The target is a BON domain-containing protein from an unclassified Methylobacterium.

Target sequence: MPDTLGSRMDALSERRPSAYRVLLLAKTGAVIGMVRISVQDDDEAIERAKAMVDGHAVELWDGLRFIELFRPVD

Starting antibody Fv, with VH and VL each numbered sequentially: VH: QVQLQQSGAELMKPGASVKISCKSTGYSFKYVGMEWIKQRPGHGLEWIGEINPYFGVINYNEKFKGKATFTADTSSNTAYMQLSSLTFEDSAVYYCARPGLLGGSFALAYWGQGTSVTVSS VL: DIVMTQSPSSLSASLGGRVTITCKASQDIGRYLGWYQHRPGKGPRLLIHYASSLQPGIPSRFSGGGSGRDYSFNISNLEPEDIATYYCLQDLSPYTFGGGTKLEIK

All structures and effects below come from a computational model, so they are plausible predictions that no experiment has checked.

The first variant, VH F55Y with VL G30T, scored below the starting design. VH F55, in CDR-H2, lay against a hydrophobic patch of target V22, L24, V35 and M52. Tyrosine kept most of that patch but lost V22, perhaps because its hydroxyl suits greasy surroundings poorly. In CDR-L1, VL G30 had grazed target L64, and threonine made no lasting contact.

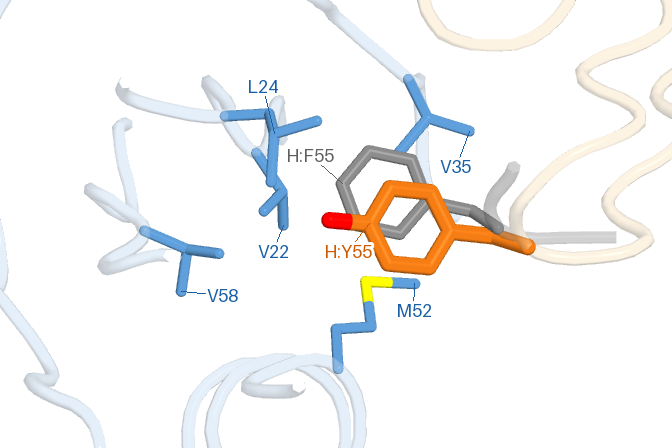
VH F55Y beside target V22, L24, V35, M52 and V58, with the old side chain in gray, the new one in orange and the target in blue. In every panel, a dashed line is a polar contact in that particular model; the description keeps to bonds found in a majority of the models.

Combining VH N52F with VL L92F/Y95D was computed to be unfavorable. In CDR-H2, VH N52 had hydrogen-bonded to the backbone of target M34, which a phenylalanine side chain cannot do, and the bond from VH N59 to the target R36 backbone also disappeared. In CDR-L3, VL F92 reached target P17, S18 and A19, while VL D95 formed a salt bridge with R36.

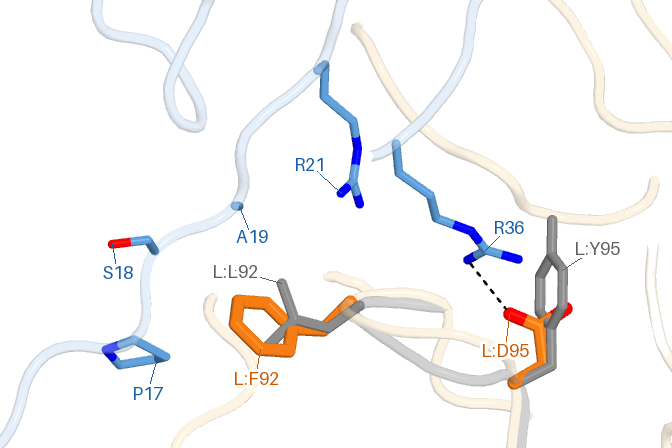
VL L92F/Y95D near target P17, S18, A19, R21 and R36, with the old binder laid onto the new pose.

VH N52M/Y54S with VL D91A was predicted to bind far worse than the start. Methionine also gave up the bond to target M34. VH Y54 had rested on target L24 and hydrogen-bonded to the D54 backbone, and the short serine reached neither. Although the backbone of VL A91 bonded to target R36, the pose shifted, possibly because CDR-H2 had lost its anchors.

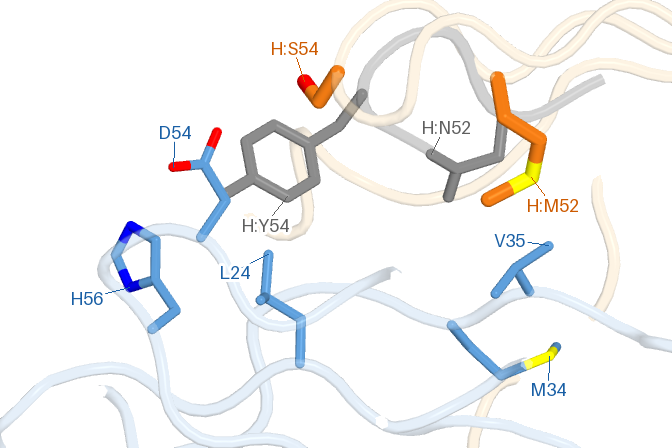
VH N52M/Y54S with target L24, M34, V35, D54 and H56.

On its own, VL L92F/Y95D was predicted to be advantageous and became the best design so far. VL position 92 moved from target G63 and L64 to the P17–A19 loop, where a broad ring can cover more surface. At VL position 95, aspartate replaced a tyrosine's packing against target R36 with a salt bridge. Either mutation could explain the gain, but the comparison with the second variant shows that VH N52F had been the liability there.

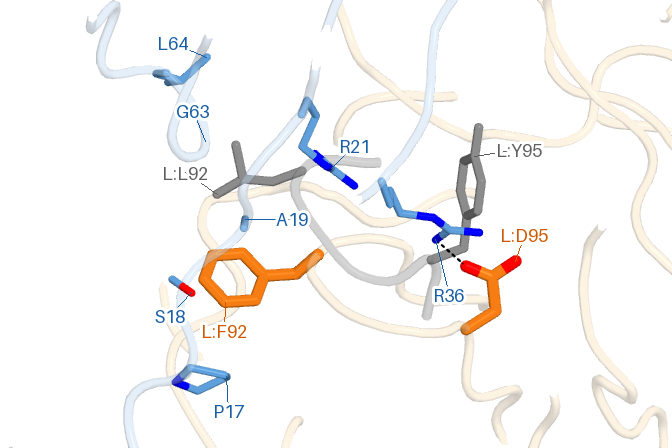
VL L92F/Y95D among target P17, S18, A19, R21, R36, G63 and L64.

Adding VH A107L and VL Y32L/S93M was predicted to stabilize the complex further, and all three were carried forward. VL Y32, in CDR-L1, had hydrogen-bonded to the target G63 backbone, whereas leucine nestled against both G63 and L64. VL S93 had bonded to target R36 through its backbone, and the longer methionine lay along R36 and S38. Added nonpolar contact may have outweighed the lost bonds. VH position 107 stayed clear of the target, so any effect there was presumably indirect.

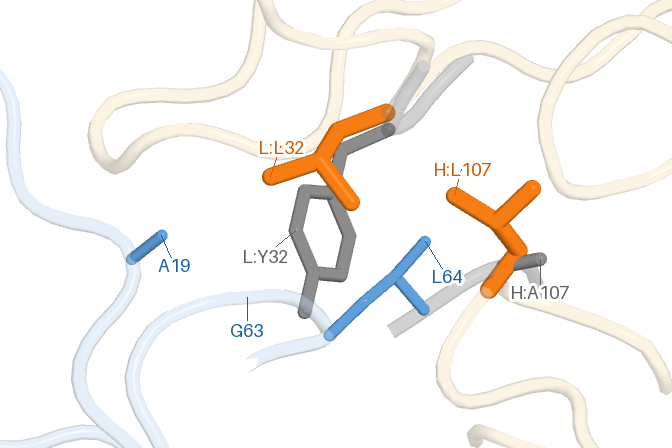
VL Y32L and VH A107L with target A19, G63 and L64, the old binder laid onto the new pose.

VH F55R/N59S scored below the best design so far. Arginine made a salt bridge with target D54 and a hydrogen bond to the A51 backbone, but it abandoned V22, L24 and V35. Serine dropped the bond that VH N59 had made to the target R36 backbone. The new polar contacts apparently could not repay these losses.

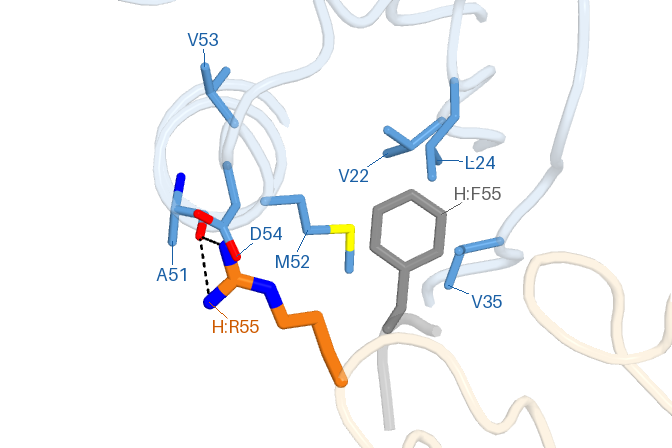
VH F55R with target V22, L24, V35, A51, M52, V53 and D54.

VH Y54M/F106Q was predicted to be severely damaging. VH Y54 had been touching target L24 and hydrogen-bonding to H56 and the D54 backbone, and methionine preserved none of this. In CDR-H3, glutamine stayed against target R21 and M34 but lost the contact that VH F106 had made with L23.

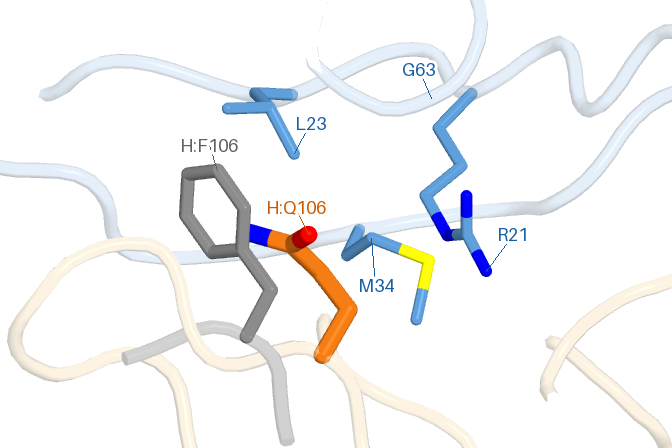
VH F106Q beside target R21, L23, M34 and G63.

VH F106S with VL Y50W was predicted to be tolerated, with no clear change, and was not kept. Serine remained near target M34 and hydrogen-bonded to R21, while VL position 50, in CDR-L2, touched target L64 with either ring. Since the VH F106 ring could be spared here, VH Y54M looks the likelier cause of the previous drop, though the tryptophan might have masked a loss.

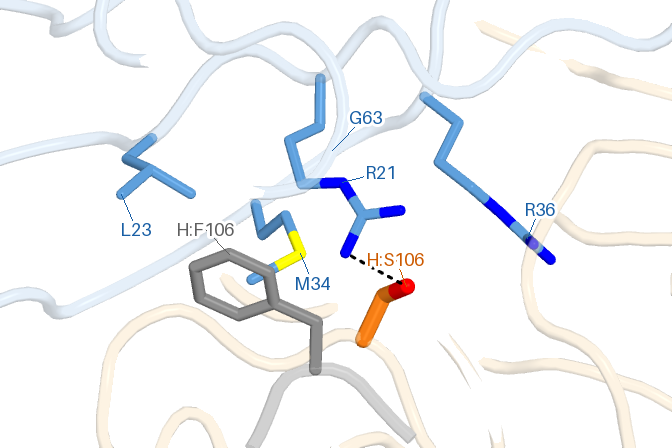
VH F106S beside target R21, L23, M34, R36 and G63.

The variant VH V32R/Y54N/L101G was computed to be strongly unfavorable. Arginine in CDR-H1 gained contact with target I32 and a bond to the V31 backbone. However, glycine removed the CDR-H3 leucine that had covered target V31, I32 and M34, and asparagine at VH position 54 only brushed L24, without the tyrosine's hydrogen bonds. Stripping these large side chains probably cost much more than the arginine offered.

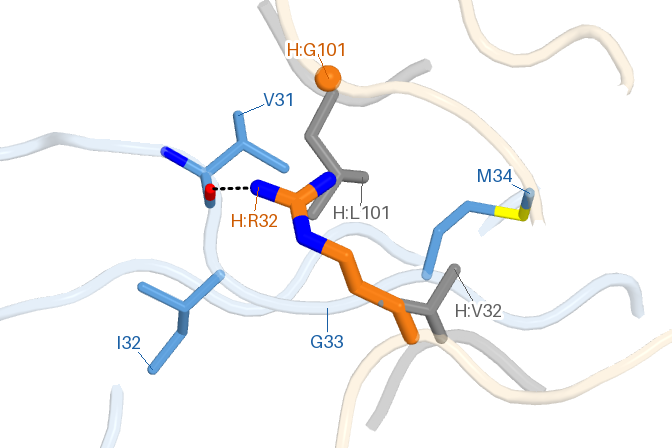
VH V32R/L101G along target V31, I32, G33 and M34.

VH F29L/G103R was predicted to bind better and became the best design so far. VH G103, in CDR-H3, had made no stable contact. Arginine lay against target V31 and W61, hydrogen-bonded to the G29 backbone and formed a salt bridge with E59, using both its long nonpolar stem and its charged tip. VH F106 picked up target W61 as well. VH position 29 stayed off the target, which makes the arginine the likelier source of the gain, although it was not tested alone.

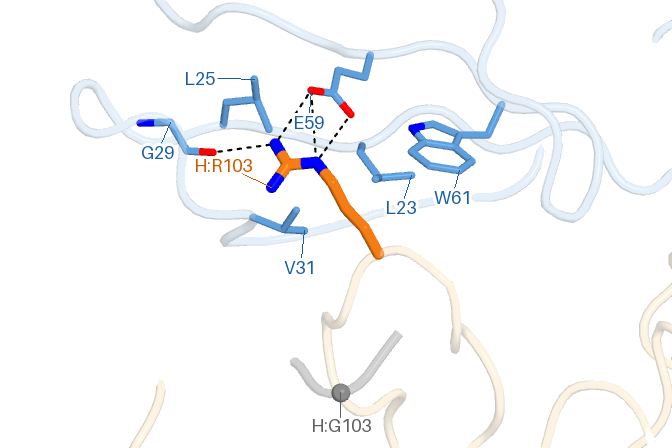
VH G103R with target L23, L25, G29, V31, E59 and W61, the old binder laid onto the new pose.

Next, VH V32F with VL L32I was predicted to destabilize the complex. Phenylalanine pressed against target I32, G33 and M34, which valine had only skimmed, but VH L101 lost I32 and G33. The ring may simply have displaced a useful neighbor. Meanwhile, the differently branched isoleucine at VL position 32 kept target G63 and lost L64.

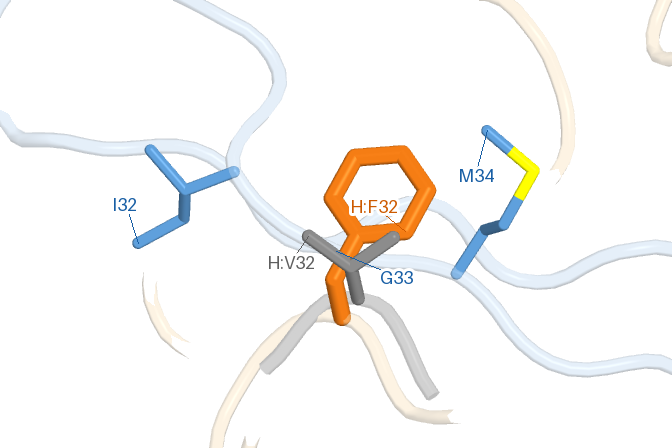
VH V32F against target I32, G33 and M34.

VL Y50R/D91E scored about level with the best design so far and was set aside. Arginine touched target L64, as tyrosine had. VL D91 had formed salt bridges with target R21 and R36, whereas glutamate made only a bond from its backbone to R21. VH E50 gained contacts with target R36, which may have compensated.

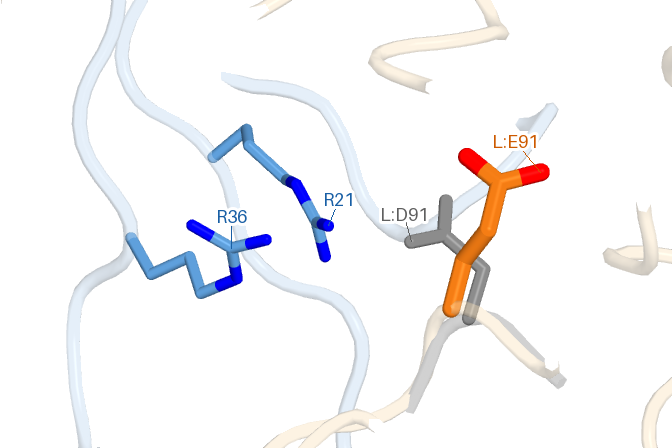
VL D91E near target R21 and R36.

VH P99A with VL D95K was predicted to bind worse. Lysine replaced the salt bridge to target R36 with a positive charge close to that arginine, where repulsion would be expected. In CDR-H3, alanine also kept little of the proline's contact with target M34, so both mutations may have contributed.

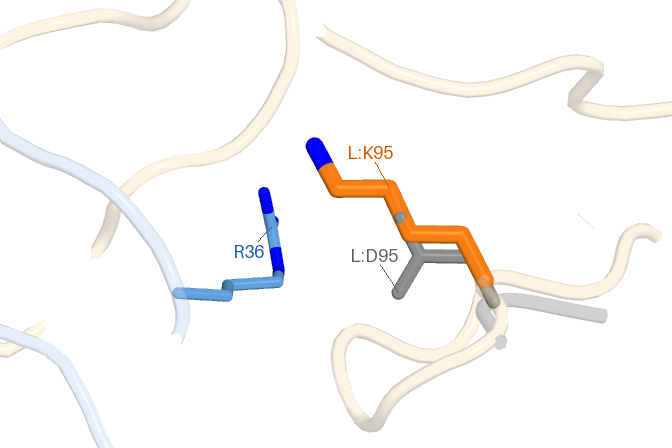
VL D95K next to target R36.

VH Y54W with VL F92W/D95K scored far below the best design so far. The tryptophan in VH lost the bond to the target D54 backbone and moved onto the V22, L24, V35 and M52 patch, apparently competing with VH F55, which lost V22. VL K95 sat near both target R21 and R36, and the salt bridge from VH E35 to R36 disappeared. VL W92 covered the same loop residues as phenylalanine.

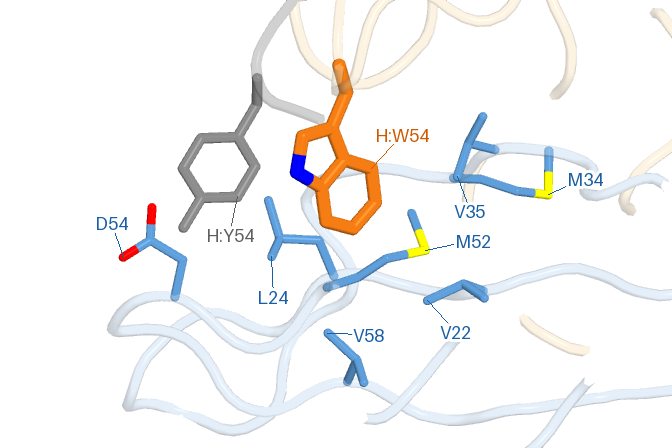
VH Y54W with target V22, L24, M34, V35, M52, D54 and V58.

VH F55L with VL D91L/D95I was computed to be highly unfavorable. Of the patch that VH F55 had covered, which by now included target V58, leucine reached only V35, suggesting that size and shape matter as well as hydrophobicity. The VL mutations replaced acidic side chains with nonpolar ones, removing their salt bridges to target R21 and R36.

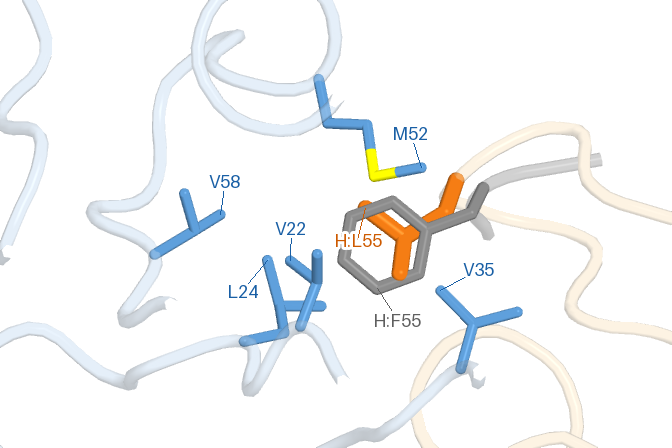
VH F55L beside target V22, L24, V35, M52 and V58.

The best design overall carried VH F29L/G103R/A107L and VL Y32L/L92F/S93M/Y95D. It was predicted to bind far better than the start, with a confidently modelled interface.

Final sequence: VH: QVQLQQSGAELMKPGASVKISCKSTGYSLKYVGMEWIKQRPGHGLEWIGEINPYFGVINYNEKFKGKATFTADTSSNTAYMQLSSLTFEDSAVYYCARPGLLRGSFLLAYWGQGTSVTVSS VL: DIVMTQSPSSLSASLGGRVTITCKASQDIGRLLGWYQHRPGKGPRLLIHYASSLQPGIPSRFSGGGSGRDYSFNISNLEPEDIATYYCLQDFMPDTFGGGTKLEIK

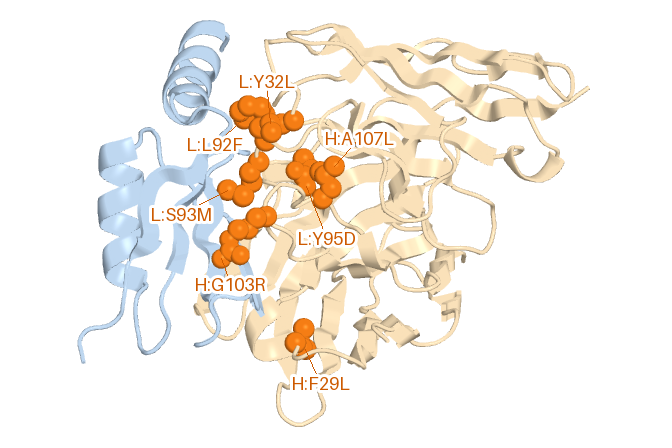
The whole final complex, with the target in pale blue, the binder in pale orange and side chains that differ from the start as orange spheres.

Against this target, the predictions favor keeping CDR-H2 intact: VH F55 on the hydrophobic patch around target V22, L24, V35 and M52, VH Y54 reaching L24 and the D54 backbone, and VH N52 and N59 bonding to the backbone of M34 and R36. Every variant that replaced VH Y54 fared far worse, though each carried other mutations. In CDR-H3, they favor a leucine at VH 101 along target V31 to G33, and an arginine at VH 103 reaching across W61 to E59.

They also favor acidic partners for target R36, supplied by VH E35 and E50 and VL D91 and D95. Around these, nonpolar side chains suit the target's loops, with VL F92 on P17 to A19, VL M93 beside S38 and VL L32 on G63 and L64. VH 106 and VL 50 appear more forgiving. The predictions argue against positive charge near target R21 and R36, against trading hydrophobic coverage or backbone hydrogen bonds for an outlying salt bridge, and against bulky rings that crowd a neighbor already in place.